Client: The target is the archaeal large ribosomal subunit protein uL24: MPLTVSKQPRKQRKALYKAPHHKARKLLSAHLDEALLLKYDRRSMTVVVGDTVKVLRGSFKGHTGKVAEVDVKARSVTVEGITNLKADGTKVPRGVDASNLVITKLNLADPYRREKLVKTAKVEDRKELLAELARQGEKDKKALEESRKAEEEEREKKRLEREAEEAEEEEP

The starting binder is a nanobody: QVQLVESGGGLVQAEGSLRLSCLVSGDVDFNVLLGWYRQAPGKQREFVARIYNPEATLYADSVRGRFTISKDNSKKTLYLQMGSLQPEDTAVYYCRLRGDEVYWGQGTQVTVSS

Predicted structure:
């Protein structure tokens, strides 16, 4: 599988692999909505967990939700509220192709992402904008941590419920 | 092959108005990000306004409420209506088109006298 160089410099290339510098692994990008496009002078941005997206086409057209997982290999993301129903009645996350999404709110937890956005925004008060994005980024970082904890607790709760149900149904 | 030509600049008294036009020629999609920028003598070029469609506009704080950006897709023309002009608005004004590539106009001088 070829790695591709993104436009953003990869300072941590070695942390991914010990191999020589290859073409960097392609990151998964989605278009920005009109407000973000105007603010940051950008058509698209790499999608990350915690971004809010809107589905543009398909059976979930119009759905808005936060990105739960990013699957670069599958070129897709999972979005809160978008699931498939399995034959046994359980709901599993359904991947949505990034080309069918638009980002409506950016997760700003990553300081490098904030710097990139400020650089392209080309506004008068870059330092003030960066400071405001950093404050928003701390809120996003806390929200992401809370969401991860909530998901871990929910998975553990469901695991224990299944084990209890299975133990009840078994016979010696 | 893509060319952007600004017009409508000139000398105007403080509190006056001007309307800048930017005619885009060549084979280019006009449903892209368009904008006006300006450069005063001895200063860096700065953002003035951007437009994607009539309901999607953004203005620098220094011009909000006084300037209006608009476009006409059929004429491939970008506009900047400038009102309540002040001497600090004196600059060369450039239009910019950001599609697959970025294109700039040559600029039009706006001078606001006190």
């Amino acid at each position: 599988m070829p790695l591709t160089v993104s436009k953003q410099p990869r300072k941590q290339r070695k942390a991914l692999y010990k191999a020589p510098h290859h073409k960097a692994r392609k990151l998964l990008s989605a278009h920005l909505d009109e407000a973000l496009l105007l603010k940051y002078d950008r058509r698209s941005m790499t999608v990350v967990v915690g971004d809010t997206v809107k589905v543009l086409r398909g059976s979930f057209k119009g759905h808005t939700g936060k990105v739960a997982e990013v699957d670069v290999k599958a070129r897709s993301v999972t979005v809160e509220g978008i699931t498939n129903l399995k034959a046994d009645g359980t709901k599993v996350p359904r991947g949505v192709d990034a080309s069918n999404l638009v980002i409506t709110k950016l997760n700003l937890a990553d300081p490098y992402r904030r710097e990139k956005l400020v650089k392209t925004a080309k506004v008068e008060d870059r330092k003030e904008l960066l400071a405001e994005l950093a404050r928003q980024g701390e809120k996003d970082k806390k929200a992401l941590e809370e969401s991860r904890k909530a998901e871990e607790e929910e998975r553990e709760k469901k695991r224990l419920e299944r084990e209890a149900e299975e133990a009840e149904e078994e016979e010696p | 092959q893509v060319q952007l030509v600004e017009s409508g600049g000139g000398l105007v008294q403080a509190e006056g108005s001007l309307r800048l036009s930017c005619l885009v020629s060549g084979d280019v999609d006009f449903n892209v990000l368009l904008g006006w920028y300006r450069q005063a003598p001895g200063k860096q070029r700065e953002f003035v306004a951007r437009i994607y469609n009539p309901e999607a506009t953004l203005y620098a704080d220094s011009v909000r409420g006084r300037f209006t950006i608009s476009k006409d897709n059929s004429k491939k023309t970008l506009y900047l209506q400038m009102g309540s002009l002040q001497p600090e608005d004196t600059a060369v004004y450039y239009c910019r088109l950001r599609g697959d590539e970025v294109y700039w106009g040559q600029g039009t001088q706006v001078t606001v006298s006190s």

How does it sit?

Consultant: The structures and binding effects here are all computed, not measured. Numbering is sequential along each chain, with no antibody scheme.

The binder's Leu33, Tyr52, Ala56 and Leu58 lie against a target helix bearing Glu34, Leu37 and Leu38. Binder Arg50, in CDR2, hydrogen-bonds to the backbone of target Leu38 and Ala121. In CDR3, Arg96 forms a salt bridge with target Asp41, and Asp100 with target Arg43.

Client: Does changing binder Tyr52 to Val weaken or strengthen the grip?

Consultant: It strengthens the predicted grip, and this candidate becomes the working design. In CDR2, tyrosine rests on target Glu34 and Leu37, whereas valine meets Glu34 and Leu38. Binder Arg50 and Ala56 lose some packing, but Arg98 trades a hydrogen bond for a salt bridge with target Asp41, and Gly99 gains a backbone hydrogen bond to target Arg43. The smaller side chain may let the loops settle differently.

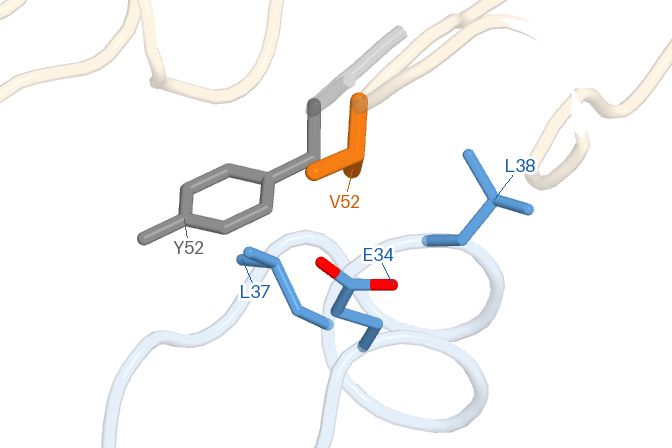
Tyr52 to Val, with the old side chain gray, the new one orange, and target Glu34, Leu37 and Leu38 blue. Throughout, dashed lines are the polar contacts of just the one model drawn; the text counts only contacts that most of the models share.

Client: Does the Arg50 to Met candidate bind less or more avidly than the working design?

Consultant: Far less avidly, by prediction. Arginine hydrogen-bonds to the backbone of target Leu38, Lys39 and Ala121. Methionine's side chain cannot donate such bonds, which may be why no reliable binding arrangement emerges.

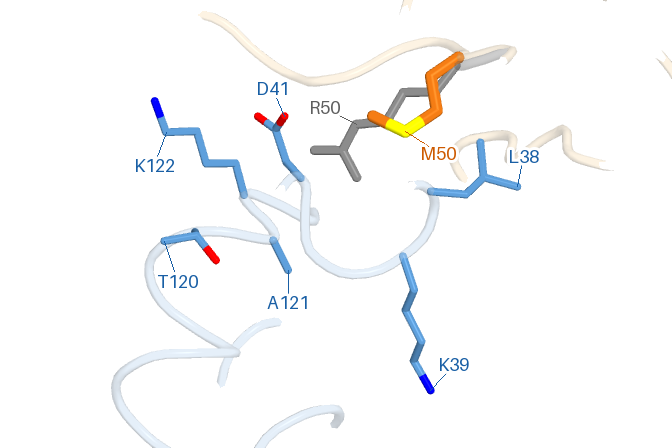
Arg50 to Met, overlaid on the earlier pose, near target Leu38, Lys39 and Ala121.

Client: Does Asp100 to Glu disrupt association with the target?

Consultant: No, modelled association is about the same, and Asp100 stays. The longer glutamate only grazes target Arg43, where aspartate forms a salt bridge, so that CDR3 bridge seems to contribute little.

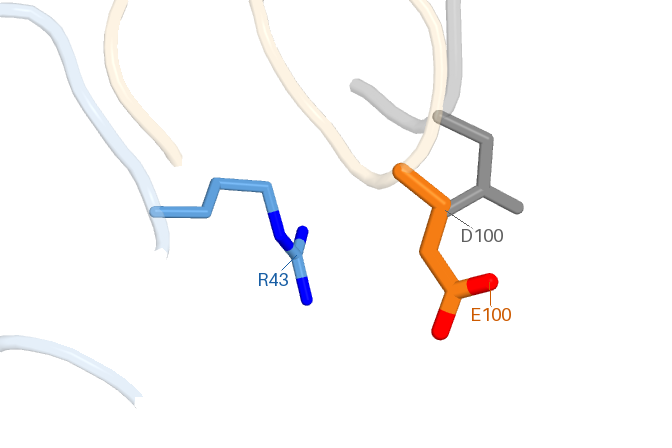
Asp100 to Glu beside target Arg43.

Client: Does Leu58 to Tyr make the binder less effective?

Consultant: Yes, it is predicted to be far less effective. This CDR2 leucine sits against target Leu38, a natural hydrophobic pairing. With tyrosine the binder cannot be placed confidently, perhaps because the larger ring and its hydroxyl fit poorly against the helix.

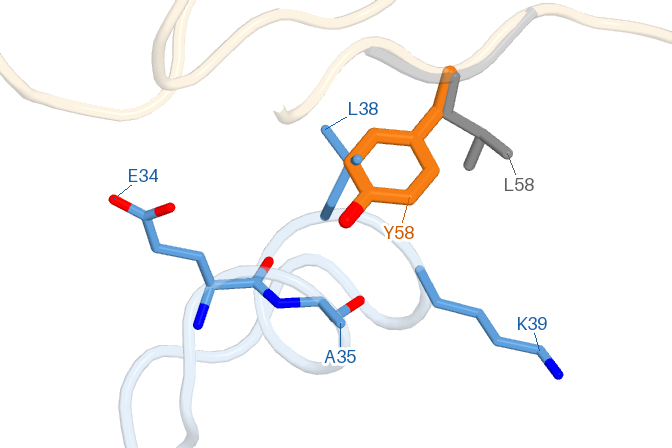
Leu58 to Tyr, overlaid on the earlier pose, near target Glu34, Ala35, Leu38 and Lys39.

Client: Does Gly99 to Ser loosen or tighten the grip?

Consultant: Neither, the computed grip is essentially unchanged, so glycine remains. Its backbone hydrogen bond from CDR3 to target Arg43 gives way to a faint contact, suggesting that the bond is dispensable.

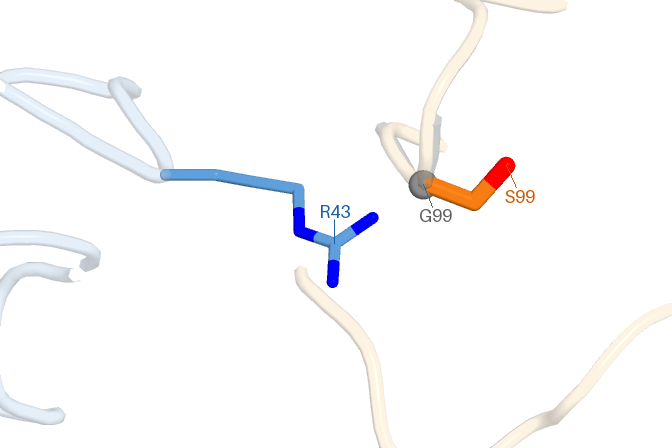
Gly99 to Ser beside target Arg43, with the old binder overlaid on the new pose.

Client: With Gly99 to Leu, is binding less or more avid?

Consultant: About equally avid in the prediction, and the edit is not kept. Leucine also just brushes target Arg43, and binder Ser62 loses a hydrogen bond to target Glu124. There appears to be room for bulk here, but no reward for it.

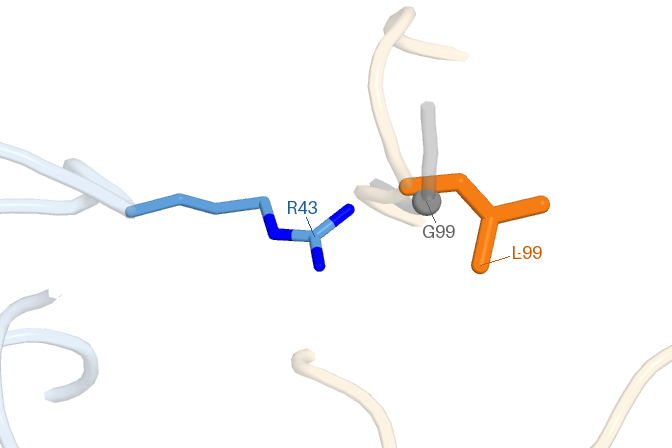
Gly99 to Leu beside target Arg43.

Client: Does Arg96 to Asn disrupt association?

Consultant: Yes, predicted association is severely disrupted. Arginine pairs with the negative charge of target Asp41, while asparagine is short and neutral. Losing that salt bridge plausibly explains why this candidate has no dependable pose.

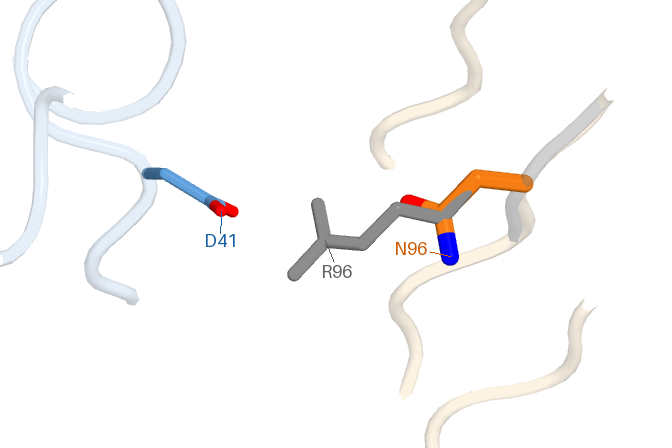
Arg96 to Asn, overlaid on the earlier pose, near target Asp41.

Client: Does Ala56 to Phe render the binder less effective?

Consultant: No, it is expected to be about equally effective, so the working design stands. This CDR2 alanine scarcely reaches target Glu34 and Leu38. Phenylalanine lies against target Glu34 and Ala35, but the added contact brings no evident benefit.

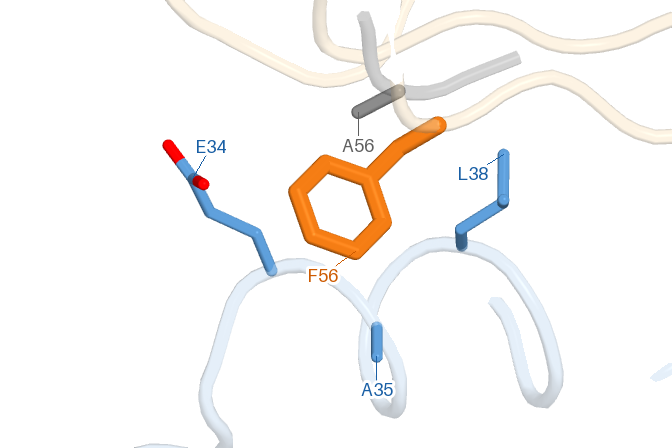
Ala56 to Phe beside target Glu34, Ala35 and Leu38.

Client: Does Arg96 to His weaken or strengthen the grip?

Consultant: It greatly weakens the modelled grip, and no convincing complex emerges. Histidine is shorter than arginine and mostly uncharged at neutral pH, so it probably cannot sustain the salt bridge to target Asp41.

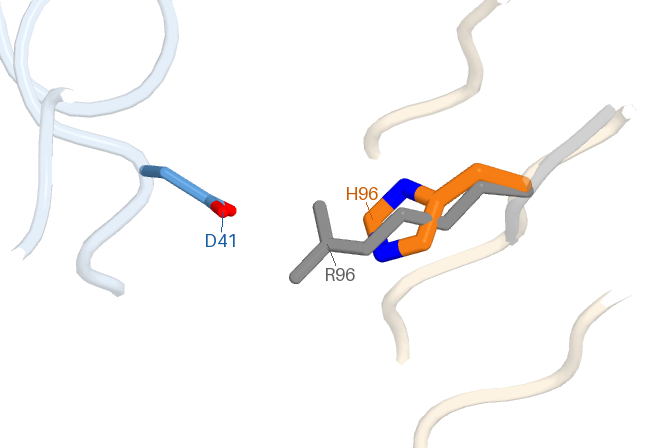
Arg96 to His, overlaid on the earlier pose, near target Asp41.

Client: Does the Ala56 to Leu candidate bind less or more avidly?

Consultant: More avidly, by prediction, and Leu56 joins Val52 in the working design. Where alanine hardly touches the helix, leucine nestles against target Glu34, Ala35 and Leu38. Phenylalanine does not pack against Leu38, so the gain may come from a branched shape that reaches this hydrophobic side chain.

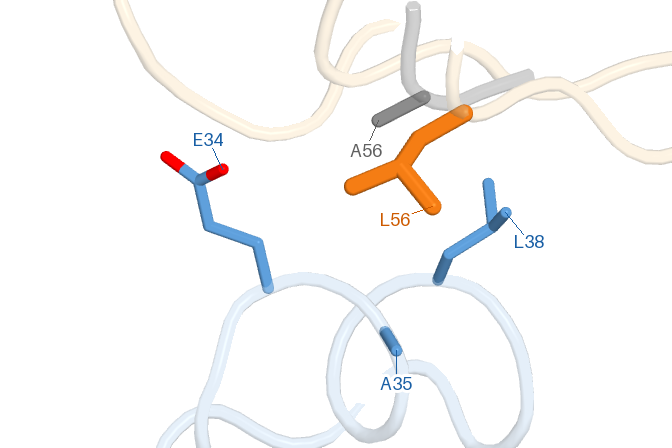
Ala56 to Leu beside target Glu34, Ala35 and Leu38.

Client: Do Arg50 to Gly and Gly99 to Ala, made together, disrupt association?

Consultant: Yes, computed association is badly disrupted, and the binder's placement becomes uncertain. Glycine removes the side chain that bonds to the backbone of target Leu38, Lys39 and Ala121, while alanine alters the residue that bonds to target Arg43. The edits are not separated here, but position 50 is the likelier cause, since position 99 tolerates serine and leucine.

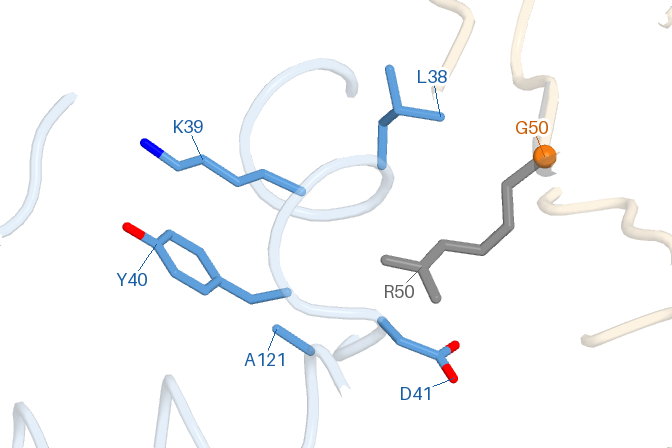
Arg50 to Gly, overlaid on the earlier pose, near target Leu38, Lys39 and Ala121.

Client: With Leu56 in place, does Asp100 to Glu make the binder less effective?

Consultant: No, it is again predicted to be about as effective, and aspartate is retained. The salt bridge to target Arg43 once more dwindles to a glancing contact at no apparent cost.

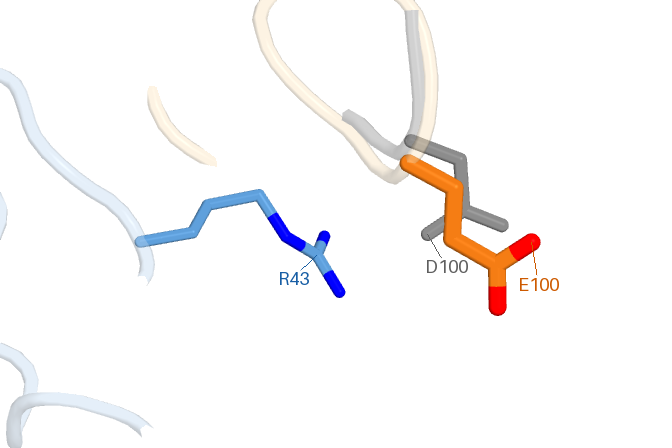
Asp100 to Glu beside target Arg43.

Client: Does Arg50 to Lys loosen or tighten the grip?

Consultant: It loosens the predicted grip. Lysine lies against target Leu38 and keeps the hydrogen bond to its backbone, but drops those to Lys39 and Ala121. Binder Arg98 and Gly99 also lose contacts with target Arg43. Positive charge alone seems insufficient: arginine's broad guanidinium group can span backbone oxygens that lysine's amine cannot reach together.

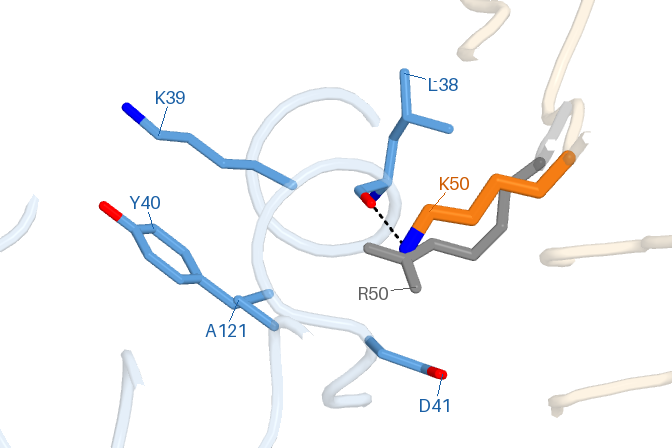
Arg50 to Lys near target Leu38, Lys39 and Ala121.

Client: With Thr57 to Val, is binding less or more avid?

Consultant: About equally avid as modelled, and threonine stays. Either residue at this CDR2 position only skims target Leu38, so swapping a hydroxyl for a methyl probably changes little at the interface.

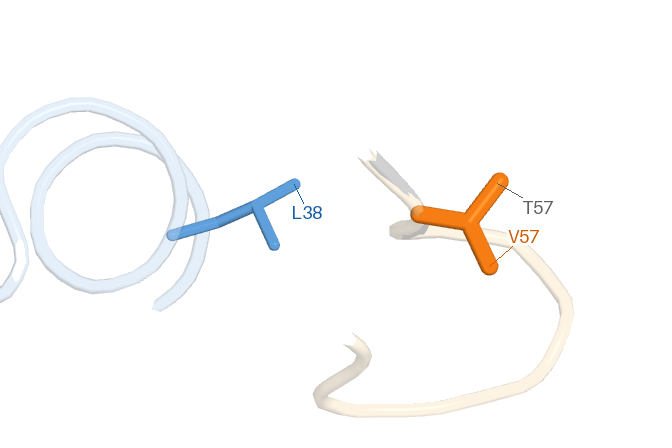
Thr57 to Val beside target Leu38.

Client: Does Arg50 to Tyr disrupt association?

Consultant: Yes, association is predicted to suffer greatly, with no trustworthy pose. Tyrosine can donate a hydrogen bond, but its rigid, neutral ring is unlikely to reproduce arginine's links to the backbone of target Leu38, Lys39 and Ala121.

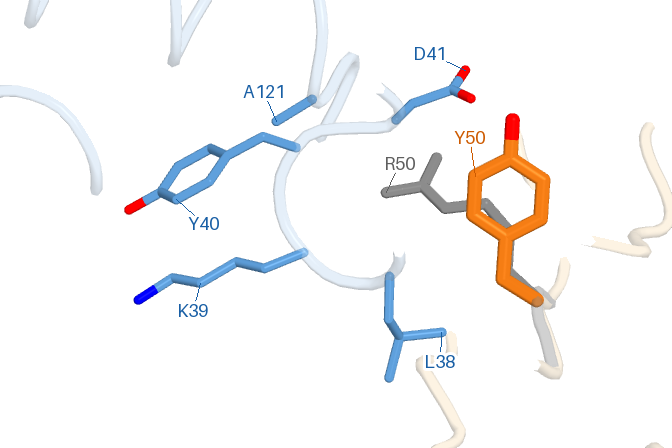
Arg50 to Tyr, overlaid on the earlier pose, near target Leu38, Lys39 and Ala121.

Client: Do Val52 to Leu and Arg96 to Lys together render the binder less effective?

Consultant: No, it is predicted to be more effective, and both edits enter the working design. Leu52 rests on target Glu34 and Leu37, where valine meets Glu34 and Leu38. Lys96 preserves the salt bridge to target Asp41, consistent with a need for positive charge there.

In the binder's framework, Tyr37 now lies against target Lys122, Arg38 forms a salt bridge with target Glu124, and Glu46 presses against that same glutamate. Binder Leu56 gives up its packing on target Ala35 and Leu38. The broader framework contact may explain the gain, but neither edit can be credited alone.

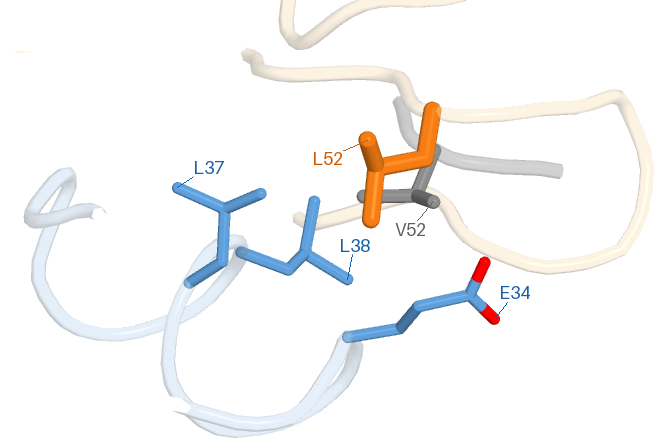
Val52 to Leu beside target Glu34, Leu37 and Leu38.

Client: Which design is best overall?

Consultant: That candidate, which carries Leu52, Leu56 and Lys96. It is predicted to bind far better than the start, with a confidently modelled interface. Its sequence is: QVQLVESGGGLVQAEGSLRLSCLVSGDVDFNVLLGWYRQAPGKQREFVARILNPELTLYADSVRGRFTISKDNSKKTLYLQMGSLQPEDTAVYYCKLRGDEVYWGQGTQVTVSS

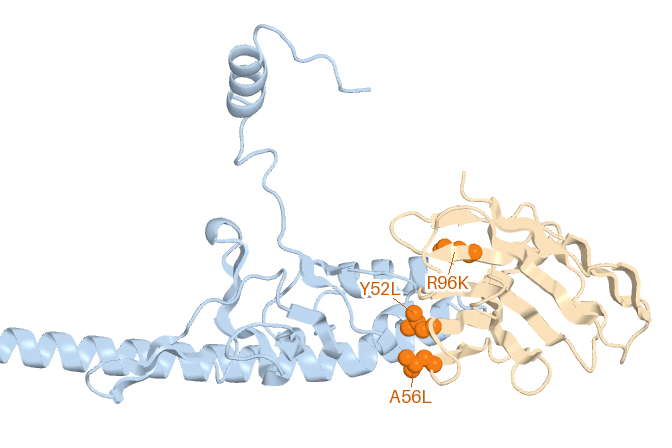
The whole final complex, with the target pale blue, the binder pale orange, and side chains that differ from the start as orange spheres.

Client: What does this target want from a binder?

Consultant: The predictions favor arginine at binder position 50, tying together the backbone of target Leu38, Lys39 and Ala121, and a long, positive side chain at 96 facing target Asp41. Along the target helix from Glu34 to Leu38, they favor branched aliphatic residues: valine or leucine at 52, the latter seen only alongside Lys96, and leucine at 56 and 58. Framework contact with target Lys122 and Glu124 may add support.

Binder positions 57, 99 and 100 tolerate the edits tried without benefiting, as does 56 with phenylalanine. The predictions argue against replacing Arg50, even with lysine, against short or neutral side chains at 96, and against tyrosine at 58.